User: The target is small ribosomal subunit protein bS20 from Candidatus Marinimicrobia: MPVKKTIAKRIRQAEKSEQYNRHYKSMLKTSIKKVLAAQDKTTAEPLLRAATAVIDKVVTKGVIHRNKGANQKERIQRYFSKLS

The starting nanobody, numbered sequentially along its chain, is: DVQLVESGGGLVQPGGSLRLSCAASGRTFSIQAVGWFRQAPGKAREFVVAIEDGGSTVDAVSLEGRFTISRDNAKNTVYLQINSLRPEDTAVYYCASAILFLYDKSRIEDDFDYWGQGTLVTVSS

A model of the two together, with the target as the first chain:
Amino acid sequence: MPVKKTIAKRIRQAEKSEQYNRHYKSMLKTSIKKVLAAQDKTTAEPLLRAATAVIDKVVTKGVIHRNKGANQKERIQRYFSKLS
Amino acid sequence: DVQLVESGGGLVQPGGSLRLSCAASGRTFSIQAVGWFRQAPGKAREFVVAIEDGGSTVDAVSLEGRFTISRDNAKNTVYLQINSLRPEDTAVYYCASAILFLYDKSRIEDDFDYWGQGTLVTVSS
Repeated sequence: MPVKKTIAKRIRQAEKSEQYNRHYKSMLKTSIKKVLAAQDKTTAEPLLRAATAVIDKVVTKGVIHRNKGANQKERIQRYFSKLS
Repeated sequence: DVQLVESGGGLVQPGGSLRLSCAASGRTFSIQAVGWFRQAPGKAREFVVAIEDGGSTVDAVSLEGRFTISRDNAKNTVYLQINSLRPEDTAVYYCASAILFLYDKSRIEDDFDYWGQGTLVTVSS
């Protein structure tokens, strides 16, 4: 078994996994930030729906644990409920 | 947006202790975590410790427990207690806040959105 080829494959796979996770984490952060920046329910409602979908996606992809996903949903829903 | 102001830096003797403060203002409701970083002269900025809004803490393993983070929610202030100070602890210490804290060890700095201007800690040699 060529040790050099196996090591290169592990490095390449680690780089792809890191980039994959960073992509989804960036999407999640952007979605959360948009909800928290909205100042009324009319603006925030579609952002809340979009952020909820992104949270569900990143949990399904295994990027974050389902408990962290649930906590973020509760966080953005609590913020939304306080808007006028 | 969030504004962060560090204070408490100064000149200390080896073996001494120092407490840094990070006062937060602005949209503090959006803060999920506050962290401390440091940058020694000529070196990359490195993670020290963070505290999440639930009270859980995460620290850099290499710091041997000499750094303790705490929070006073009534004052929107986070503290960094530094004990058993060594010359290699000389650095500018930065407070930073995160809207979303996922704690990815390889890229923990990416979690932090707002940064203070830093406070200098000098440990005499």

Every structure and outcome here is computed, with effects drawn from comparing predicted interfaces rather than from measurements.

What happens with the nanobody replacements D104→T and D113→M? In CDR3, D104 forms a salt bridge with target K25, and D113 with target K29 and K33.

Expert: This mutant is computed to be unfavorable. T104 hydrogen-bonds to target K25 and M113 rests against target K33, but neutral side chains probably cannot make up for the lost charge pairing. The starting design remains the baseline.

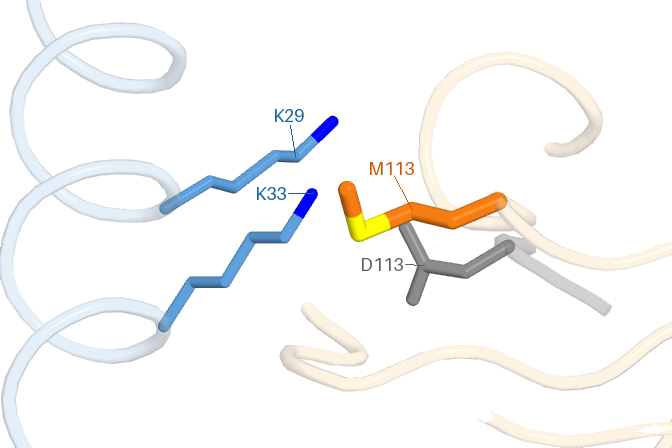
D113→M is shown near target K29 and K33, with the old side chain gray, the new one orange and target residues blue. Throughout, dashed lines are the polar contacts of just the one model drawn; some don't hold up in repeat predictions, and the text doesn't count them.

User: What about I99→F and L100→F in CDR3? I99 touches target K33 and bonds through its backbone to target R75, while L100 lies against target L28, K29 and Q72.

Expert: The pair is computed to be unfavorable. F99 adds contact with target K29 and F100 with target I32, but binder D113 loses its salt bridge to target K33. The rings may crowd this surface.

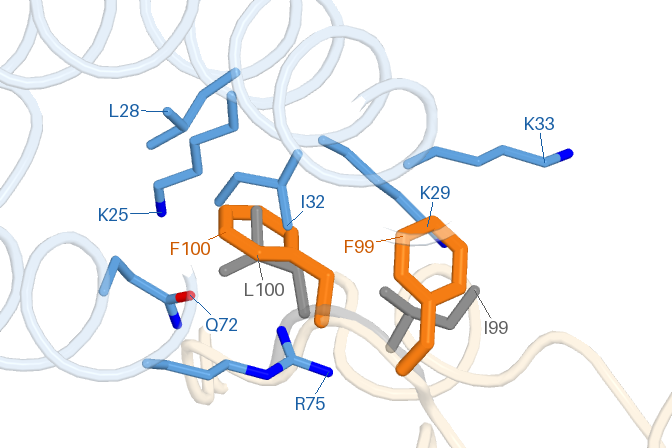
I99→F and L100→F are shown with target L28, K29, I32, K33, Q72 and R75.

User: And R27→N with D113→A? R27, in CDR1, hydrogen-bonds to target Y79 and the backbone of target L36, and D113 pairs with target K29 and K33.

Expert: Together they are computed to be unfavorable. N27 only grazes target L36 and A113 makes no lasting contact, so the lost polar links are the likely cost.

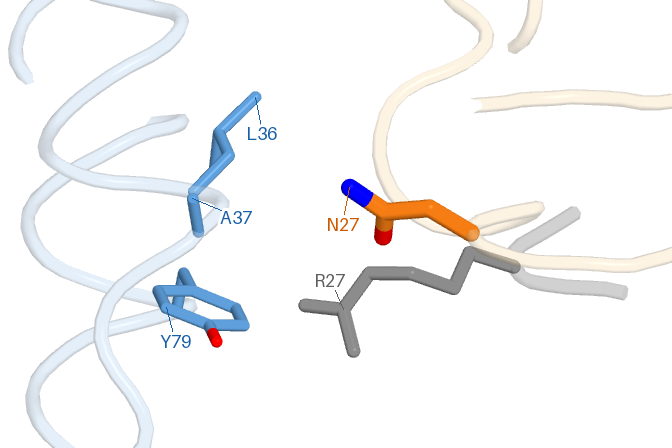
R27→N is shown beside target L36, A37 and Y79.

User: What if those same positions become R27→V and D113→Y?

Expert: That is computed to be strongly unfavorable, and no reliable binding arrangement emerges. Giving up the arginine's hydrogen bonds and the aspartate's charge may contribute, but there are no new contacts to interpret.

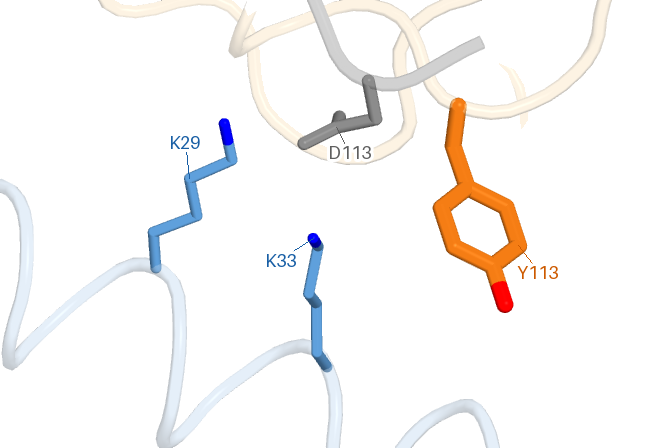
D113→Y is shown with target K29 and K33.

User: How does I31→L with L100→F fare? I31, in CDR1, just brushes target R75, and L100 contacts target L28, K29 and Q72.

Expert: The change is computed to be unfavorable. L31 gains contact with target Y79 and a backbone bond to target R75, and F100 reaches target I32. However, binder F29, S30 and Q32 lose links to target Y79, R75 and Q72, respectively, so the CDR1 rearrangement may cost more than it gains.

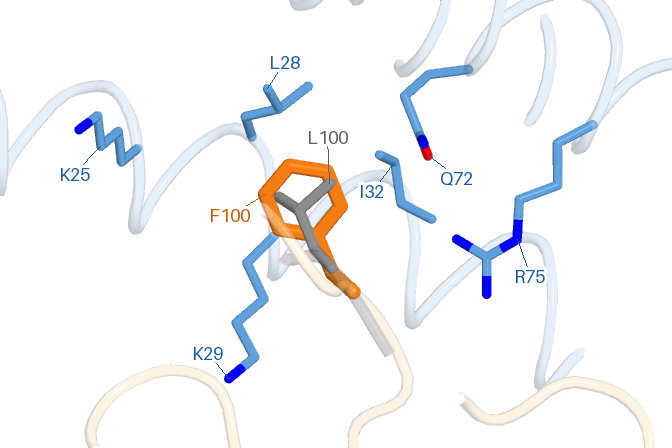
L100→F is shown among target L28, K29, I32, Q72 and R75.

User: Take F29→G, E52→L, L100→D and S106→R. F29 rests on target Y79 and L100 on target L28, K29 and Q72, while E52 and S106 have no stable contacts.

Expert: This combination is computed to be highly unfavorable, with no trustworthy placement on the target. Removing hydrophobic side chains is a plausible cause, though no single replacement can be blamed.

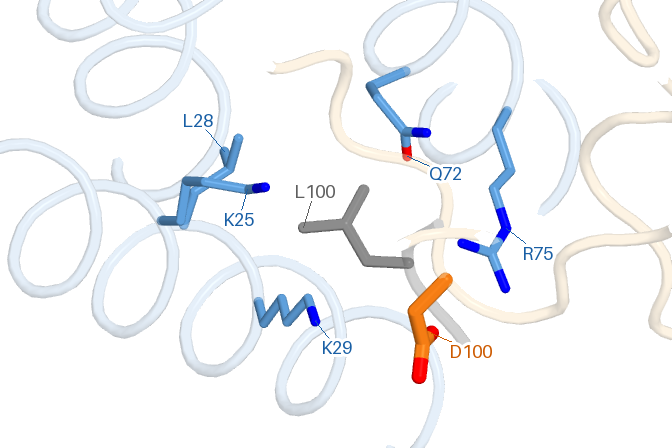
L100→D is shown with target K25, L28, K29, Q72 and R75.

User: What about I99→V and L100→E, where the old residues touch target K33 and R75, and target L28, K29 and Q72, respectively?

Expert: The result is computed to be unfavorable. V99 keeps the isoleucine's contacts, while E100 bonds to target Q72 and R75 but leaves target L28. Even with a salt bridge available, this site seems to prefer nonpolar packing.

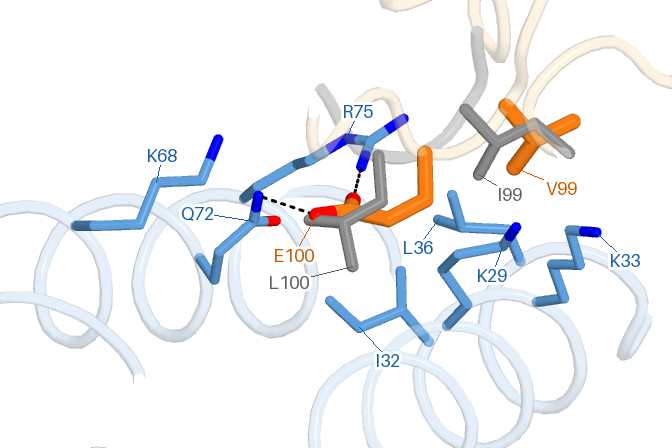
I99→V and L100→E are shown near target K29, K33, Q72 and R75.

User: And R27→Y with F112→D? R27 bonds to target L36 and Y79, and F112, in CDR3, has no regular target contact.

Expert: This mutant is computed to be very unfavorable, and its position on the target is uncertain. F112 might support the loop's shape, but the contacts do not settle the cause.

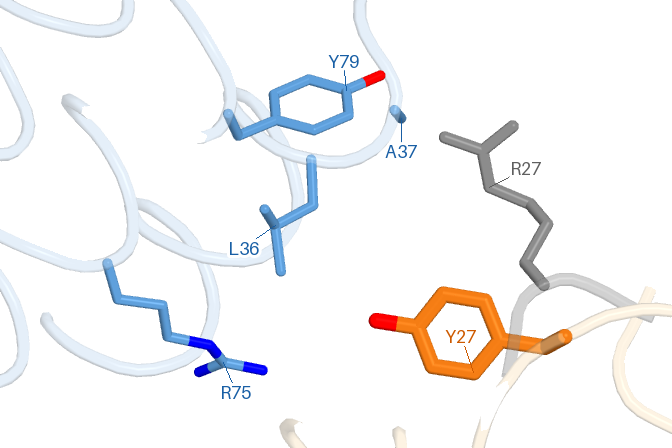
R27→Y is overlaid on the earlier design's pose near target L36, A37, R75 and Y79.

User: Consider I99→L, L100→Y, L102→G and R107→E. Beyond the contacts of I99 and L100, L102 lies on target K25 and I64, and R107 pairs with target E18 while resting against the like-charged target R22.

Expert: The set is computed to be unfavorable. The nanobody shifts, L99 moves onto target L36, and Y100 reaches target I32 and K33 but leaves L28. G102 and E107 lose contact, and binder D104 parts from target K25, suggesting a less well anchored CDR3.

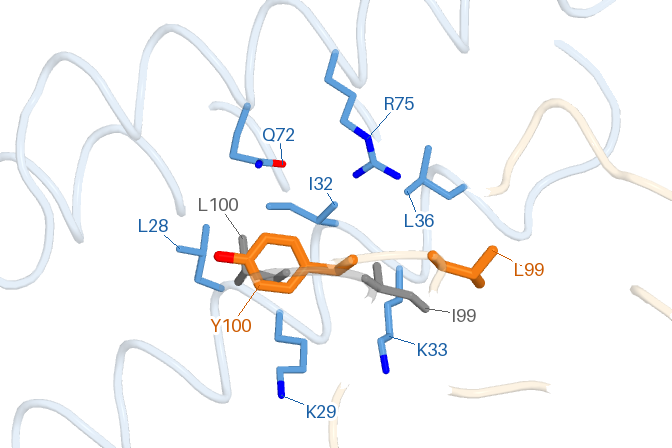
I99→L and L100→Y are shown with target L28, K29, I32, K33, L36 and R75.

User: What does I99→V with R107→N do? I99 contacts target K33 and R75, and R107 contacts target E18 and R22.

Expert: It is computed to be about neutral, so the baseline stays. V99 preserves the old contacts. N107 gives up target E18 and only skims target R22, which now pairs with binder D110, perhaps offsetting the loss.

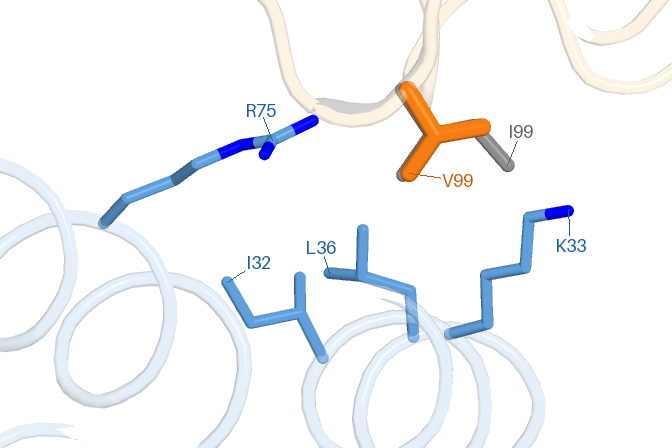
I99→V is shown with target I32, K33, L36 and R75.

User: How about Q32→G, V34→T, D53→W and I99→V? Q32 hydrogen-bonds to target Q72 and leans on target R75, and I99 touches target K33 and R75. V34 in CDR1 and D53 in CDR2 make no consistent contact.

Expert: This mutant is computed to be favorable and becomes the baseline, with all four replacements carried forward. W53 lies against target E74, R75 and R78, and binder E52 gains a salt bridge to target K68. G32 barely meets the target, T34 stays clear, and V99 keeps its contacts. A broad indole ring suits long arginine side chains, and glycine may make room for it, though neither effect is isolated.

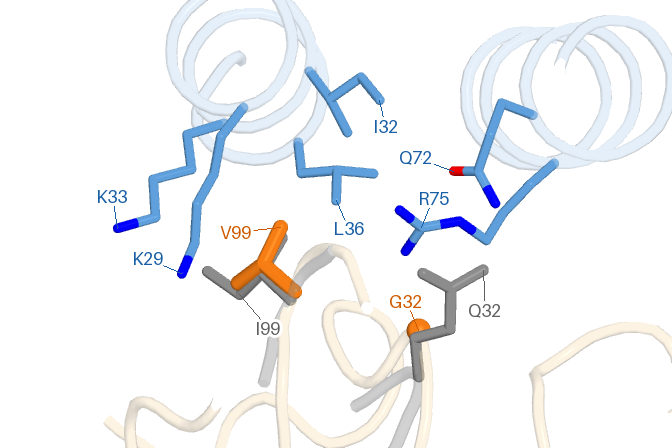
I99→V and Q32→G are shown near target K33, Q72 and R75.

User: From there, what about G32→R and F101→Y? G32 grazes target R75, and the backbone of F101, in CDR3, bonds to target K68.

Expert: These are computed to be strongly unfavorable. R32 puts positive charge against target R75, and Y101 loses the backbone bond. Binder W53 also leaves target E74 and R75, and binder E52 leaves target K68, consistent with crowding and repulsion.

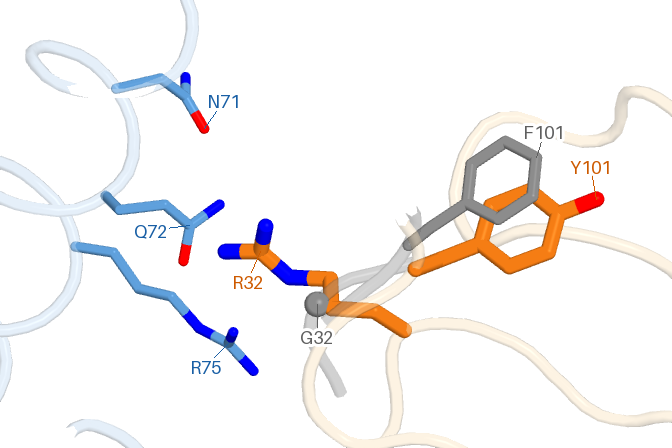
G32→R and F101→Y are shown with target N71, Q72 and R75.

User: And I31→L with L100→S? I31 lightly touches target R75, while L100 now contacts target L28, K29, I32 and Q72.

Expert: The effect is computed to be sharply unfavorable. L31 remains at the fringe, and S100 retains only target K29. Serine is probably too small and polar to cover the hydrophobic patch.

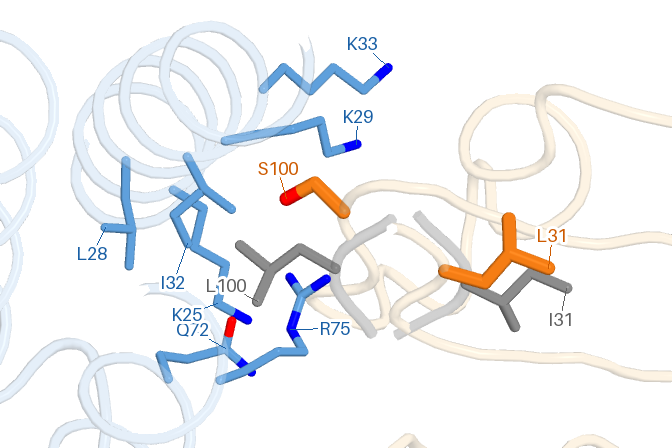
I31→L and L100→S are shown among target L28, K29, I32, Q72 and R75.

User: What about L100→P at that patch, together with S106→R, where the serine brushes target E18?

Expert: That pairing is computed to be highly unfavorable, with no dependable binding arrangement. Proline could distort CDR3, and arginine adds positive charge near a largely basic surface, but both explanations are tentative.

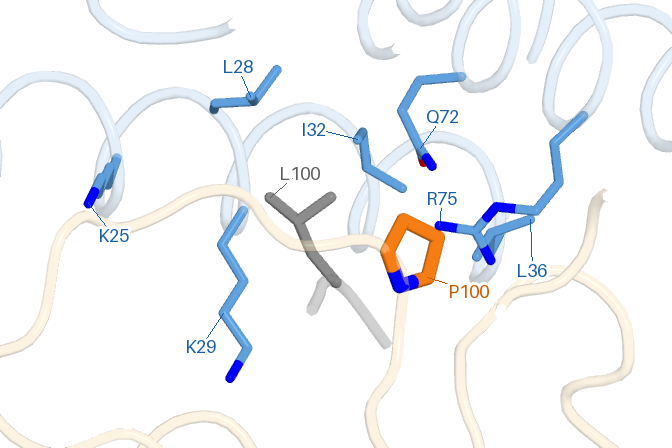
L100→P is overlaid on the earlier design's pose near target L28, K29, I32 and Q72.

User: How do G54→D and D111→E fare? G54, in CDR2, has no persistent contact, and the backbone of D111, in CDR3, bonds to target K29.

Expert: They are computed to be favorable, and both enter the baseline. E111 keeps the backbone bond, while D54 and binder W53 now hydrogen-bond to target N71. A better seated CDR2 may explain the gain.

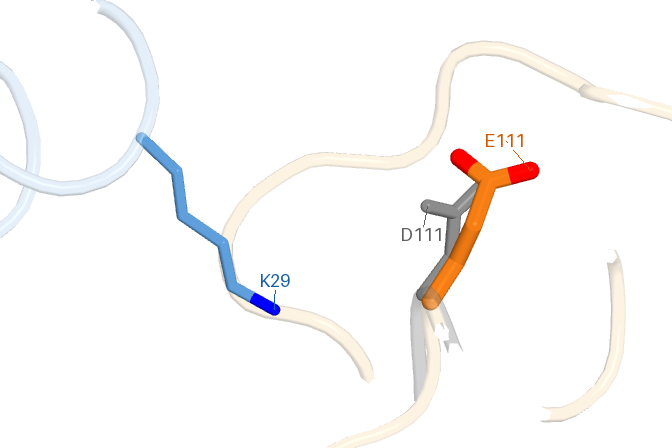
D111→E is shown beside target K29.

User: What if G32→Q and W53→D restore the original residues? G32 skims target R75, and W53 covers target N71, E74, R75 and R78.

Expert: Going back is computed to be very unfavorable. Q32 leans on target R75, but D53 holds no contact. Binder E52 and F101 lose target K68, and binder D54 loses target N71, suggesting that these contacts depend on one another.

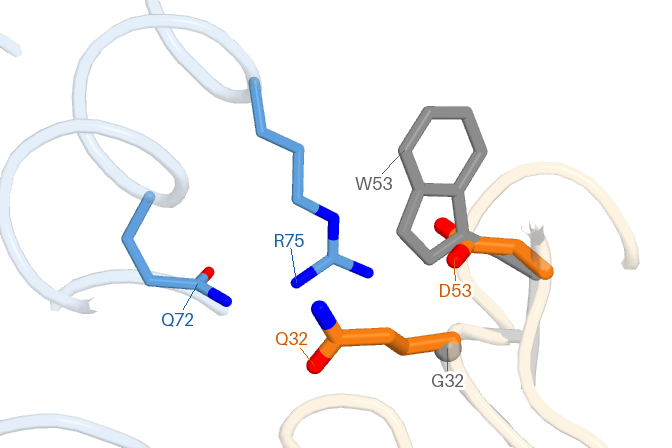
G32→Q and W53→D are shown near target Q72 and R75, with the old binder overlaid on the new pose.

User: And W53→D, at that same surface, with K105→P, a CDR3 position without stable target contact?

Expert: This mutant is computed to be unfavorable. D53 forms a salt bridge with target R75, which probably cannot replace the ring's broad packing. P105 makes no contact but may bend the loop, since binder L102 leaves target I64 and K68, and binder D104 leaves target K25.

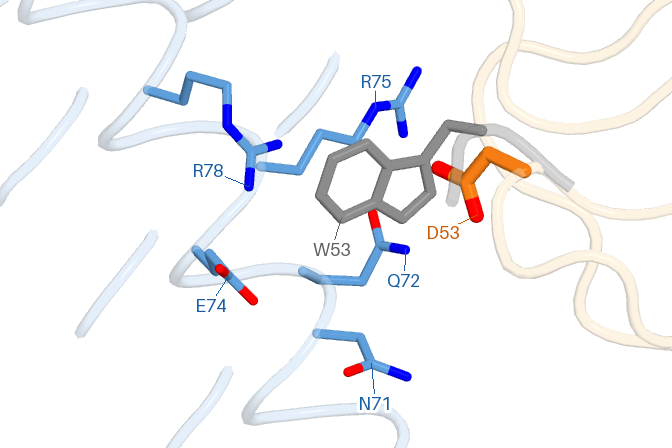
W53→D is shown with target N71, Q72, E74, R75 and R78.

User: What about F29→L and V58→T? F29 rests on target Y79, and V58, in CDR2, has no lasting contact.

Expert: The pair is computed to be favorable and joins the baseline. Neither new residue holds a target contact, so the contacts do not explain the gain.

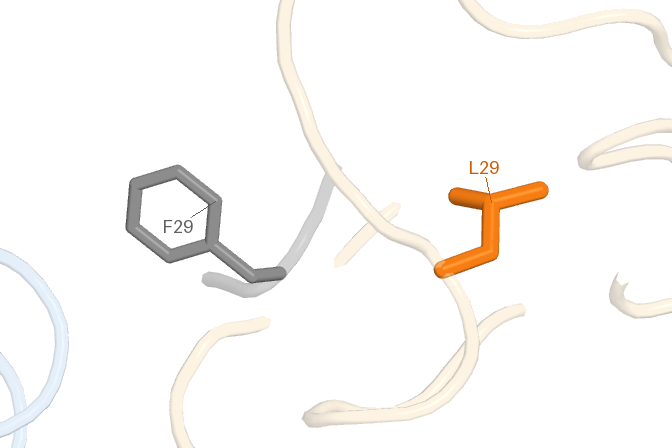
F29→L is shown with the old binder overlaid on the new pose and no target residue close enough to draw.

User: Which design is best overall?

Expert: This latest baseline, whose confidently predicted interface is computed to be far more favorable than the start. It carries F29→L, Q32→G, V34→T, D53→W, G54→D, V58→T, I99→V and D111→E: DVQLVESGGGLVQPGGSLRLSCAASGRTLSIGATGWFRQAPGKAREFVVAIEWDGSTTDAVSLEGRFTISRDNAKNTVYLQINSLRPEDTAVYYCASAVLFLYDKSRIEDEFDYWGQGTLVTVSS

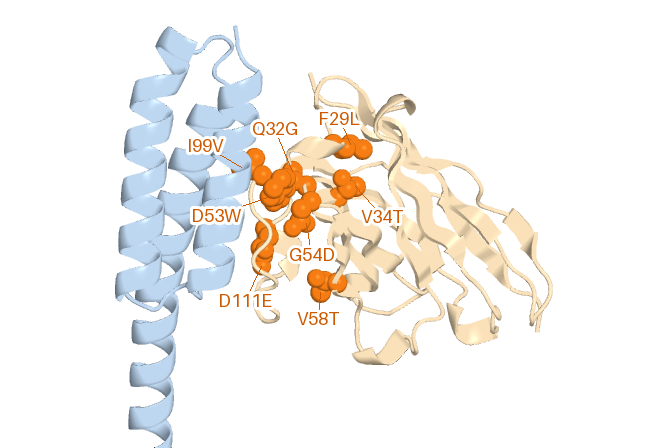
The whole final complex shows the target in pale blue, the binder in pale orange and side chains that differ from the start as orange spheres.

User: What does this target want from a binder?

Expert: The predictions favor aliphatic CDR3 side chains against the target's helices: valine or isoleucine at binder 99 by target K33, leucine at 100 on target L28, K29 and Q72, and leucine at 102 on target K25, I64 and K68. Binder I31 adds packing on target L36 and Y79.

They also favor tryptophan at binder 53 across target N71, E74, R75 and R78, with glycine at 32. Acidic binder residues suit the surrounding polar sites: E52 by target K68, D54 by N71, D104 by K25 and D113 by K29. Backbone bonds complete the interface, from binder 31 and 99 to target R75, 101 to K68, and 111 to K29.

Since replacements always come in groups, individual preferences remain inferences. With that caveat, the predictions favor avoiding aromatic, polar or proline replacements of binder L100, arginine at 32 beside target R75, loss of the ring at 53, and loss of negative charge at 104 and 113.